Mutating an antibody Fv against the Rieske iron-sulfur subunit

The target is the Rieske iron-sulfur subunit of the cytochrome bc1 complex: METVPTGSPTARRRTVLRGAALASVAGTGLAACSTDGDGGKTPATPTAPVDLGAETEVPKGGAKLYRDANVVVSRSEDGALKAFSTICTHAGCALNKLSGTTLTCPCHGSEFDARTGKVLQAPATEPLHTLSVEAKDGRIVAGPKA

The starting template, with VH and VL each numbered sequentially: VH: EVQLQESGPSLVKPSQTLSLTCSVTGDSDTGDLYSWIRKFPGNKLEYMGYIFSDGNAKYHPSLKSRISITRDTSKNQHYLQLSSVTTEDTATYYCANGFPVYWGEGTLVTVSA VL: DIVLTQSPATLSVTPGDSVSLSCRASQSVDSNLHWYQQKSHESPRLLIKYADELASGIPSRFSGSGSGTDFTLSINSVETEDFGMYFCQQDYGKLYTFGGGTKLEIK

In silico complex, binder last:
């Protein structure tokens, strides 16, 4: 009694261009090989609304990092909320440290401003992806922009 | 998971340079940052510095003139150099990975004439 | 320099007791405070990350709380394997420091 479960397909990167079966090994150019991204959790920006918890957890002038959701939420001095994806724009690592309003990437040390999403320290060059955010019934809900 | 193993001399004479190697195997879920931390007799811990995969290193200011942390990504190794050692540099030295810290096995280094 | 002051320096308890260990920072570190356990002849291991998040593989009898300057590590019903040193560590900003440690020992 053997069953071969049809497991979930390994996440495949979209672009694997397999050229014709020409084995040109005469010395030199190395084609990049595709690499299977096996089984692990790849941090991702939310694609649907996420309830992050009580809005009182983000004080005026402050920010809170929601590591499980890959979101940072900040509140301006006048009370307005902003949210950004905490997927680093350099290499896709999750930003896991928030010190005041400065986010730090553990992979290469890029830094971002949690209030604006702007880069504060290289190697990243692009700002964080902006998310929608609102307070609803005293809870913070963030998600993709409409 | 990542495994971290320190190697190098267990005895160094004053004024010499202490050189340690950290060998890394396995995969880290906590990022590509590696650190050196030491524990003195009496249980005092000091975070000496860290290096990211691009070679960018940061050092504790009190050590900045004597410390160098480097890496060789092809060997998956990281190195500590601490120059002009004195007996006050006697400690167990750990390499470590990530924020927060995941620790290697540690190696005792004694600085003695 | 952010100084982390741990108290008490030594805590003598009987297995089964519940205990709390204190770490106080000289200035706010937000939630950038982590706890490590080090048993004799072993490397430290991560117990609690970011003040209150239990690290992978750590028993649920361990918990952490606090933010800003005052932090607590709690052990509910201490087991014999829990005796050893406990250190807090902050990584706020770029200059990281450790507390002086608390020794948890059998009464």
């Amino acid at each position: 009694m053997e069953t071969v479960p049809t497991g979930s397909p390994t996440a495949r990167r979209r672009t694997v261009l397999r050229g014709a079966a020409l084995a040109s090994v005469a010395g030199t150019g190395l084609a990049a090989c595709s690499t299977d991204g096996d089984g692990g959790k790849t941090p991702a920006t939310p694609t649907a609304p996420v309830d992050l918890g009580a809005e009182t957890e983000v004080p005026k002038g402050g920010a809170k990092l929601y590591r499980d959701a890959n979101v940072v939420v900040s509140r301006s001095e006048d009370g307005a909320l902003k949210a950004f994806s905490t997927i680093c724009t350099h290499a896709g690592c999750a930003l896991n440290k928030l010190s005041g309003t400065t986010l730090t990437c553990p992979c290469h040390g890029s830094e971002f401003d949690a209030r604006t999403g702007k880069v504060l320290q290289a190697p990243a060059t692009e700002p964080l992806h902006t998310l929608s955010v609102e307070a609803k019934d005293g809870r913070i809900v963030a998600g993709p922009k409409a | 998971e990542v495994q971290l193993q320190e190697s190098g001399p267990s005895l160094v004479k004053p004024s010499q340079t202490l050189s340690l190697t950290c060998s890394v195997t396995g995969d880290s879920d906590t990022g590509d940052l590696y650190s050196w931390i030491r524990k003195f007799p009496g249980n005092k811990l000091e975070y000496m510095g860290y290096i990211f995969s691009d070679g960018n290193a940061k050092y504790h200011p009190s050590l900045k003139s004597r410390i160098s942390i480097t890496r060789d990504t092809s060997k998956n190794q990281h190195y500590l150099q601490l120059s002009s050692v004195t007996t006050e540099d006697t400690a167990t030295y750990y390499c470590a990975n990530g924020f927060p810290v995941y620790w290697g096995e540690g190696t005792l280094v004694t600085v003695s004439a | 320099d952010i100084v982390l002051t741990q108290s008490p320096a030594t805590l003598s308890v009987t297995p089964g007791d519940s205990v709390s260990l204190s770490c106080r920072a000289s200035q706010s570190v937000d939630s950038n405070l982590h706890w490590y356990q080090q048993k004799s002849h072993e490397s430290p291991r991560l117990l609690i990350k970011y003040a209150d998040e239990l690290a992978s593989g750590i028993p649920s009898r361990f918990s952490g709380s606090g933010s800003g300057t005052d932090f607590t590590l709690s052990i509910n019903s201490v087991e014999t394997e829990d005796f050893g040193m406990y250190f807090c560590q902050q990584d706020y900003g770029k200059l990281y420091t450790f507390g002086g440690g608390t020794k948890l020992e059998i009464k």

All structures and outcomes here are computed predictions rather than measurements, and real binding may differ.

Suppose VH leucine 33 is mutated to phenylalanine, VH phenylalanine 52 to tyrosine and VL tyrosine 50 to leucine. What happens to binding?

Prediction: It probably weakens greatly. In the template, VH Phe52 lies against the target's Pro106 to Gly109 loop, and VH Leu33 grazes Pro106. VL Tyr50 rests against target Arg67 and hydrogen bonds to the Asn96 backbone, which a leucine side chain cannot do. The mutant cannot be placed reliably, so its contacts are unknown.

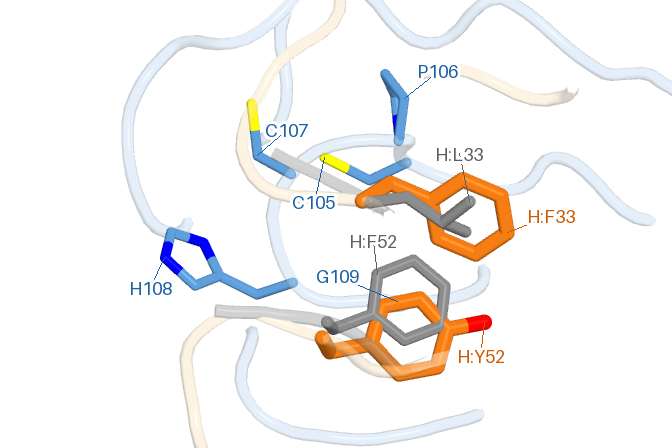
VH Phe52 to tyrosine and Leu33 to phenylalanine are overlaid on the template pose, with old side chains gray, new ones orange and target Cys105 to Gly109 blue. These views use one predicted model apiece and draw its polar contacts as dashes; the text counts only contacts that most of the models share.

Does mutating VL glutamate 53 to threonine, glycine 93 to phenylalanine and tyrosine 96 to lysine raise binding?

Prediction: It doesn't; it likely lowers it sharply. Threonine cannot keep the salt bridge from VL Glu53 to target Arg67. VL Gly93 and Tyr96 both hydrogen bond to target Lys97, where a new ring might crowd and a lysine might repel. With no dependable mutant structure, these remain inferences.

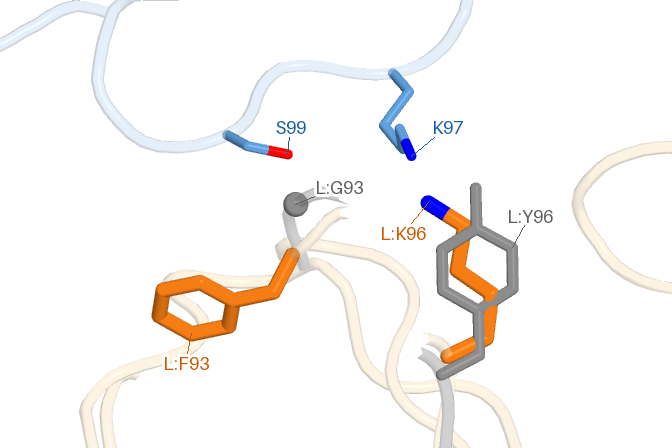
VL Gly93 to phenylalanine and Tyr96 to lysine are overlaid near target Lys97 and Ser99.

If VH serine 53 to lysine, VL glutamate 53 to aspartate and VL tyrosine 96 to leucine were the only differences from the template, would binding remain the same?

Prediction: No, it is expected to fall steeply. VH Ser53 hydrogen bonds to target His108 and the Cys107 backbone, where lysine may be too long. Aspartate shortens the reach toward target Arg67, and leucine lacks a hydroxyl for target Lys97. How this mutant would sit is unresolved.

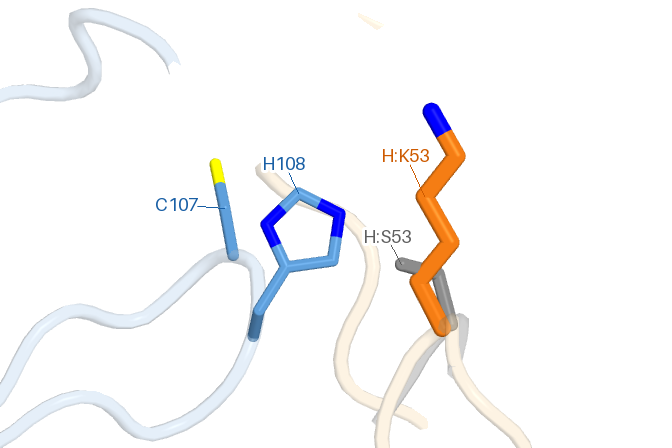
VH Ser53 to lysine is overlaid near target Cys107 and His108.

Could mutating VH glycine 31 to serine, VH aspartate 54 to glutamate and VL aspartate 30 to threonine weaken the interaction?

Prediction: Yes, it likely weakens it severely. In the template, VH Gly31 skims target Pro106 and Cys107, VH Asp54 leans on His108, and VL Asp30 hydrogen bonds to the Gly100 backbone. The mutations look modest, and no trustworthy complex emerges to explain the loss.

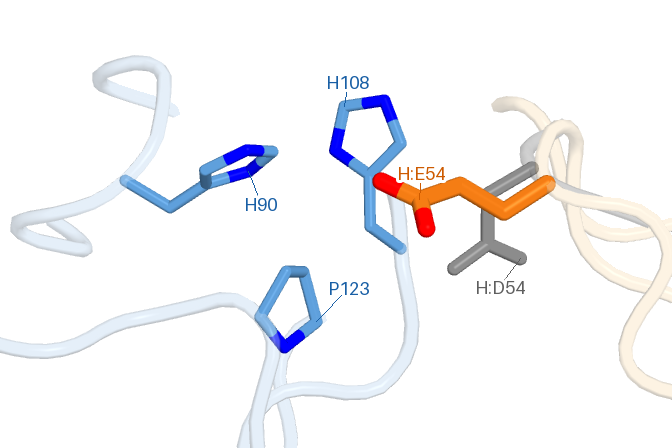
VH Asp54 to glutamate is overlaid near target His90, His108 and Pro123.

Suppose VH threonine 30 is mutated to valine, VL aspartate 91 to asparagine and VL glycine 93 to serine. How does binding respond?

Prediction: It probably becomes much weaker. VH Thr30 is only marginally in contact, while the backbones of VL Asp91 and Gly93 hydrogen bond to target Lys97. Removing a negative charge near that lysine may be costly, but the mutant's placement is too uncertain to tell.

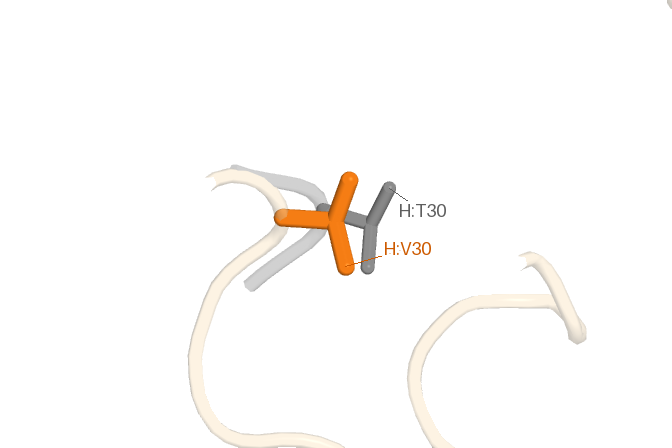
VH Thr30 to valine is overlaid on the template pose, with no target residue close enough to draw.

Does mutating VL aspartate 30 to glutamate and glycine 93 to aspartate raise binding?

Prediction: It likely does, and this mutant becomes the template. VL Glu30 keeps the hydrogen bond to the target Gly100 backbone. VL Asp93 gives up glycine's backbone bonds to target Lys97 and Ser99 and only brushes Lys97. As the binder shifts, however, the VL Tyr92 backbone bonds to target Ser99 and VH Phe99 meets target Thr104. Either the new seating or the extra negative charge near the lysine may help.

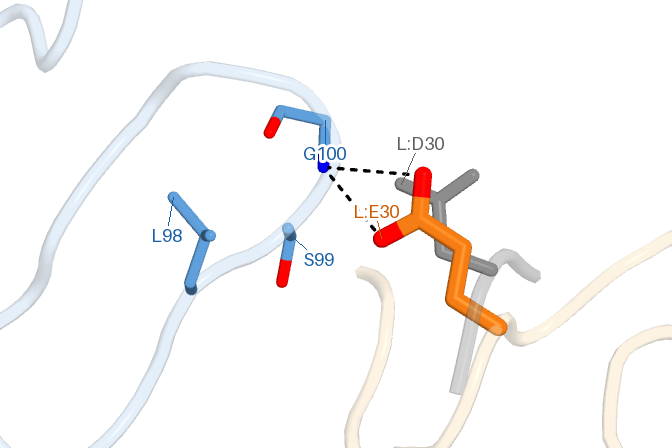
VL Asp30 to glutamate is shown with target Leu98, Ser99 and Gly100.

If VH threonine 30 to aspartate, VL glutamate 30 to leucine and VL asparagine 32 to histidine were the only changes, would binding remain the same?

Prediction: No, it should drop greatly. VL Glu30 and Asn32 hydrogen bond to the target backbone at Gly100 and Leu98, respectively. Leucine's side chain cannot do this, and histidine may fit poorly, while VH Thr30 has little contact to lose. No reliable mutant complex is available to check this reading.

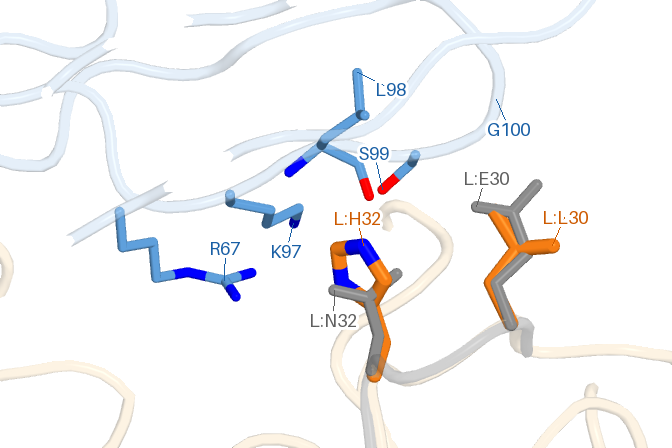
VL Asn32 to histidine and Glu30 to leucine are overlaid near target Arg67 and Lys97 to Gly100.

Could mutating VH serine 53 to glycine and phenylalanine 99 to aspartate weaken the interaction?

Prediction: Unlikely; it should strengthen it, and both mutations join the template. VH Gly53 trades serine's hydrogen bond to target His108 for a backbone-to-backbone bond with Cys107, perhaps because glycine allows a closer approach. VH Asp99 makes no lasting contact, whereas phenylalanine touches target Asn96, Lys97, Thr104 and Pro106. The shifted binder also loses the backbone bond from VH Asp32 to target Pro106, so the contacts do not fully explain the gain.

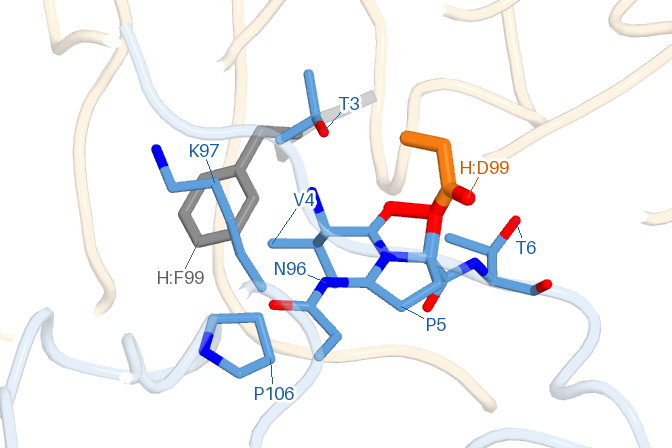
VH Phe99 to aspartate is shown with target residues including Asn96, Lys97 and Pro106.

Suppose VH glycine 31 is mutated to serine, aspartate 54 to serine and asparagine 56 to arginine. What happens to binding?

Prediction: It likely improves, making this the new template. VH Ser31 turns a glancing contact into a hydrogen bond to the target Pro106 backbone. VH Ser54 stays against target His108 and adds a bond to its backbone. Where asparagine has no steady partner, the longer VH Arg56 reaches target Gly109 and Gln121, bonding to the Gly109 backbone. The binder shifts, and VH Asp32 regains its bond to target Pro106. Together, these hydrogen bond donors seem to suit the loop's exposed backbone.

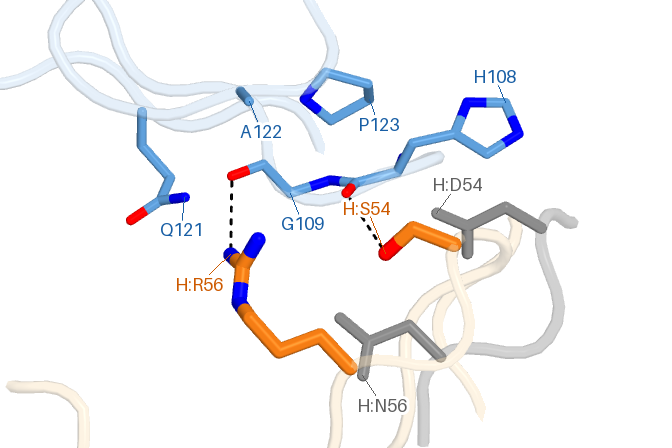
VH Asn56 to arginine and Asp54 to serine are shown with target His108, Gly109 and Gln121.

Does mutating VH serine 54 to glutamate and arginine 56 back to asparagine raise binding?

Prediction: It doesn't; it likely lowers it. The bonds to the target His108 and Gly109 backbone disappear, with VH Glu54 lying against target Pro123 and VH Asn56 finding no steady partner. The binder moves, and VH Leu33 and Gly53 lose their backbone bonds to the loop. A new one between VH Asp32 and target Cys107 apparently fails to compensate.

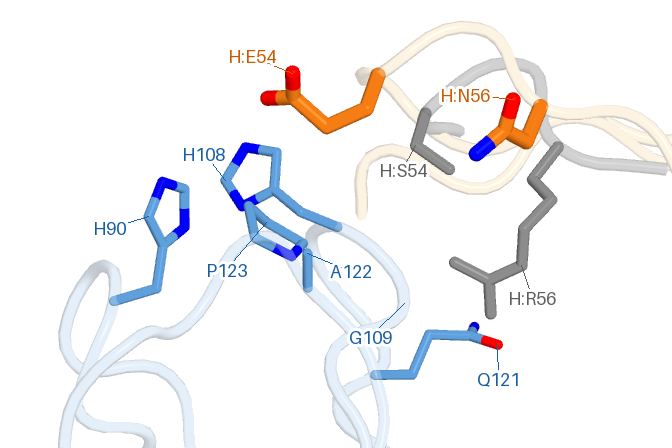
VH Ser54 to glutamate and Arg56 to asparagine are shown with target His108, Gly109, Gln121 and Pro123.

If VH aspartate 32 to glycine, phenylalanine 52 to lysine and serine 54 to tyrosine were the only changes, would binding remain the same?

Prediction: No, a large decrease is expected. Lysine replaces the ring spanning target Pro106 to Gly109 with a flexible, charged chain. Tyrosine adds bulk beside target His108, and glycine may loosen the backbone that bonds to Pro106. The mutant has no credible modelled position, so the cause is uncertain.

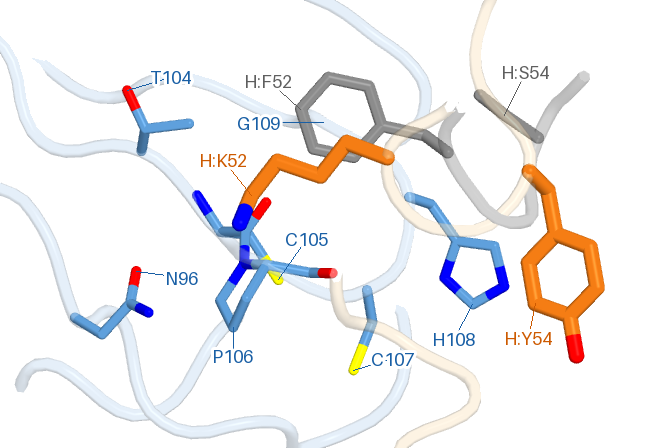
VH Phe52 to lysine and Ser54 to tyrosine are overlaid near target Asn96 and Thr104 to Gly109.

Could mutating VH serine 31 to aspartate and VL tyrosine 50 to valine weaken the interaction?

Prediction: Yes, it likely weakens it. VH Asp31 meets target Cys107 and hydrogen bonds to His108 instead of Pro106. VL Val50 still touches target Arg67 but lacks tyrosine's hydrogen bonds to Asn96. As the binder shifts, VH Asp32 loses its hold on the loop, and the salt bridge from VL Glu53 to target Arg67 breaks. These losses plausibly outweigh the new contacts.

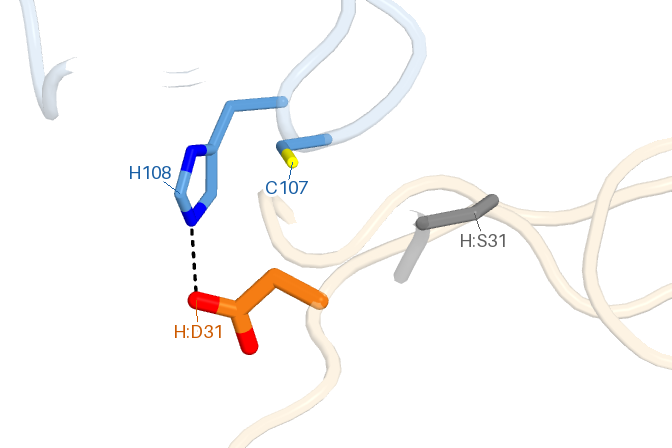
VH Ser31 to aspartate is shown near target Cys107 and His108, with the template overlaid on the mutant pose.

Suppose VH threonine 30 is mutated to tyrosine and aspartate 32 to glutamate. How does binding respond?

Prediction: It probably changes little, and the template stays. Despite a shift, VH Tyr30 only skims target Pro106 and Cys107, as threonine does. VH Glu32 keeps the contact with target Cys107 and the backbone bond to Pro106, which seems indifferent to the extra side-chain length.

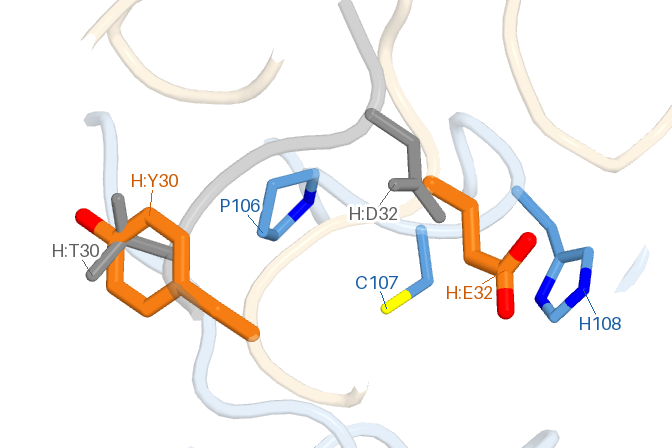
VH Asp32 to glutamate and Thr30 to tyrosine are shown with target Pro106, Cys107 and His108.

Does mutating VH aspartate 32 to tyrosine and phenylalanine 52 to tyrosine raise binding?

Prediction: It doesn't; predicted binding is about flat, and neither is kept. VH Tyr52 covers the same loop as phenylalanine, suggesting that either ring serves. In the shifted complex, VH Tyr32 and Ser31 lose the hydrogen bonds to target Pro106. In what may be an even trade, VH Tyr32 rests on that proline and bonds to target Asn96, while VH Ser31 meets target Cys107.

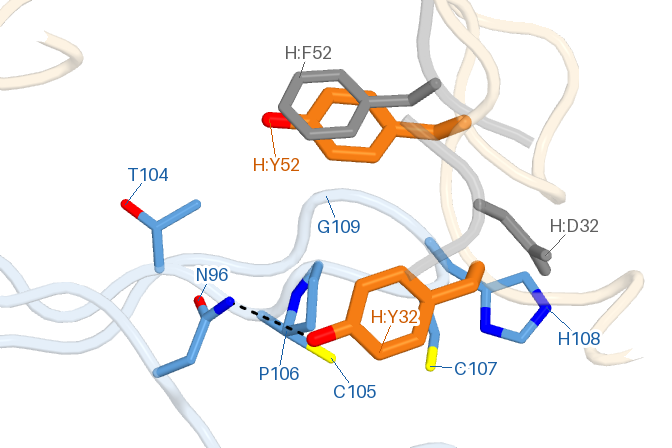
VH Phe52 to tyrosine and Asp32 to tyrosine are shown with target Asn96 and Thr104 to Gly109.

If VH serine 28 to threonine and aspartate 29 to serine were the only changes, would binding remain the same?

Prediction: Yes, it should stay much the same, leaving the template unchanged. Neither original residue contacts the target steadily, and of the new ones only VH Ser29 grazes it, at Cys93 and Cys107. A hydrogen bond from VL Tyr50 to target Asn96 is lost at little apparent cost.

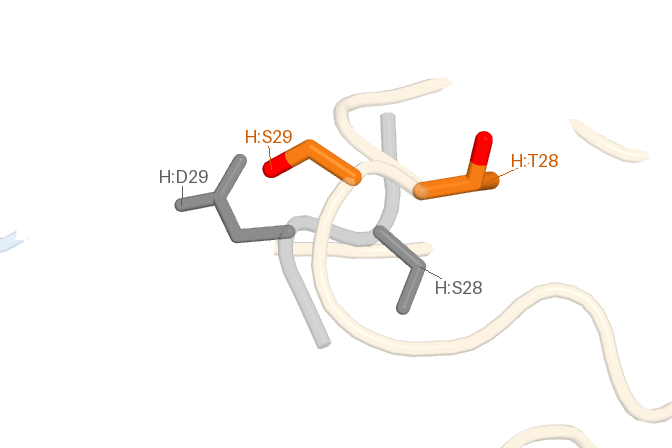
VH Asp29 to serine and Ser28 to threonine are shown in the mutant pose, with no target residue close enough to draw.

Could mutating VH glycine 53 to leucine and VL tyrosine 92 to tryptophan weaken the interaction?

Prediction: Yes, it likely weakens it greatly. VL Trp92 keeps tyrosine's contacts with target Ser99, and VH Leu53 keeps the backbone bond to target Cys107 while also touching His108. Yet the binder shifts, VH Ser31 and Asp32 lose their bonds to target Pro106, and VH Asp32 parts from Cys107. Leucine's bulk may pry these residues away, though tryptophan could also contribute.

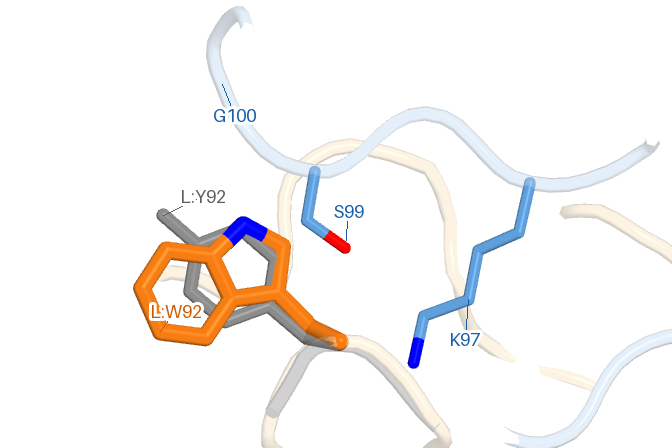
VL Tyr92 to tryptophan is shown near target Lys97, Ser99 and Gly100, with the template overlaid on the mutant pose.

The best design carries VH Ser31, Gly53, Ser54, Arg56 and Asp99 with VL Glu30 and Asp93. Its interface is confidently modelled, and it is predicted to bind far better than the start: VH: EVQLQESGPSLVKPSQTLSLTCSVTGDSDTSDLYSWIRKFPGNKLEYMGYIFGSGRAKYHPSLKSRISITRDTSKNQHYLQLSSVTTEDTATYYCANGDPVYWGEGTLVTVSA VL: DIVLTQSPATLSVTPGDSVSLSCRASQSVESNLHWYQQKSHESPRLLIKYADELASGIPSRFSGSGSGTDFTLSINSVETEDFGMYFCQQDYDKLYTFGGGTKLEIK

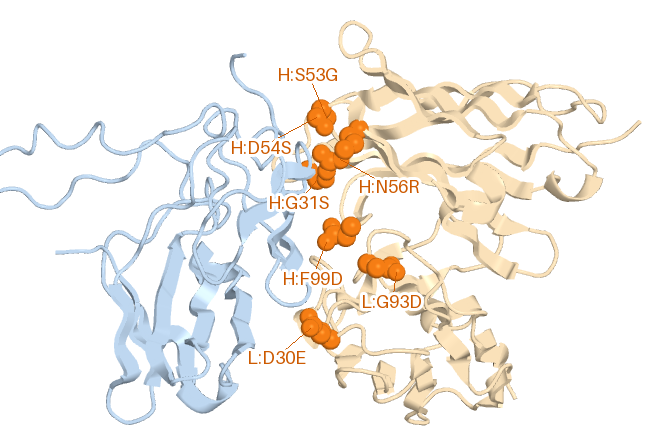
The final complex shows the target in pale blue, the binder in pale orange and the mutated side chains as orange spheres.

The predictions favor a binder that hydrogen bonds to the target's backbone, especially from Pro106 to Gly109. On VH, that means an aromatic ring at 52, glycine at 53, small hydroxyl side chains at 31 and 54, and a long donor such as arginine at 56. VH 32 and 33 bond through their own backbones, and VH 28 to 30 and 32 tolerate some variation.

On VL, the favored pattern has Glu30 and Asn32 bonding to the target backbone, Tyr50 spanning target Arg67 and Asn96, Asp91 and Tyr96 holding target Lys97, and Tyr92 meeting target Ser99. Salt bridges join VL Glu53 to target Arg67 and VL Lys94 to target Glu111.

The predictions disfavor long or bulky side chains at VH 53 and 54, lysine at VH 52, and loss of the tyrosines at VL 50 and 96. Because every mutant combines mutations, each of these preferences is an inference from changes made together.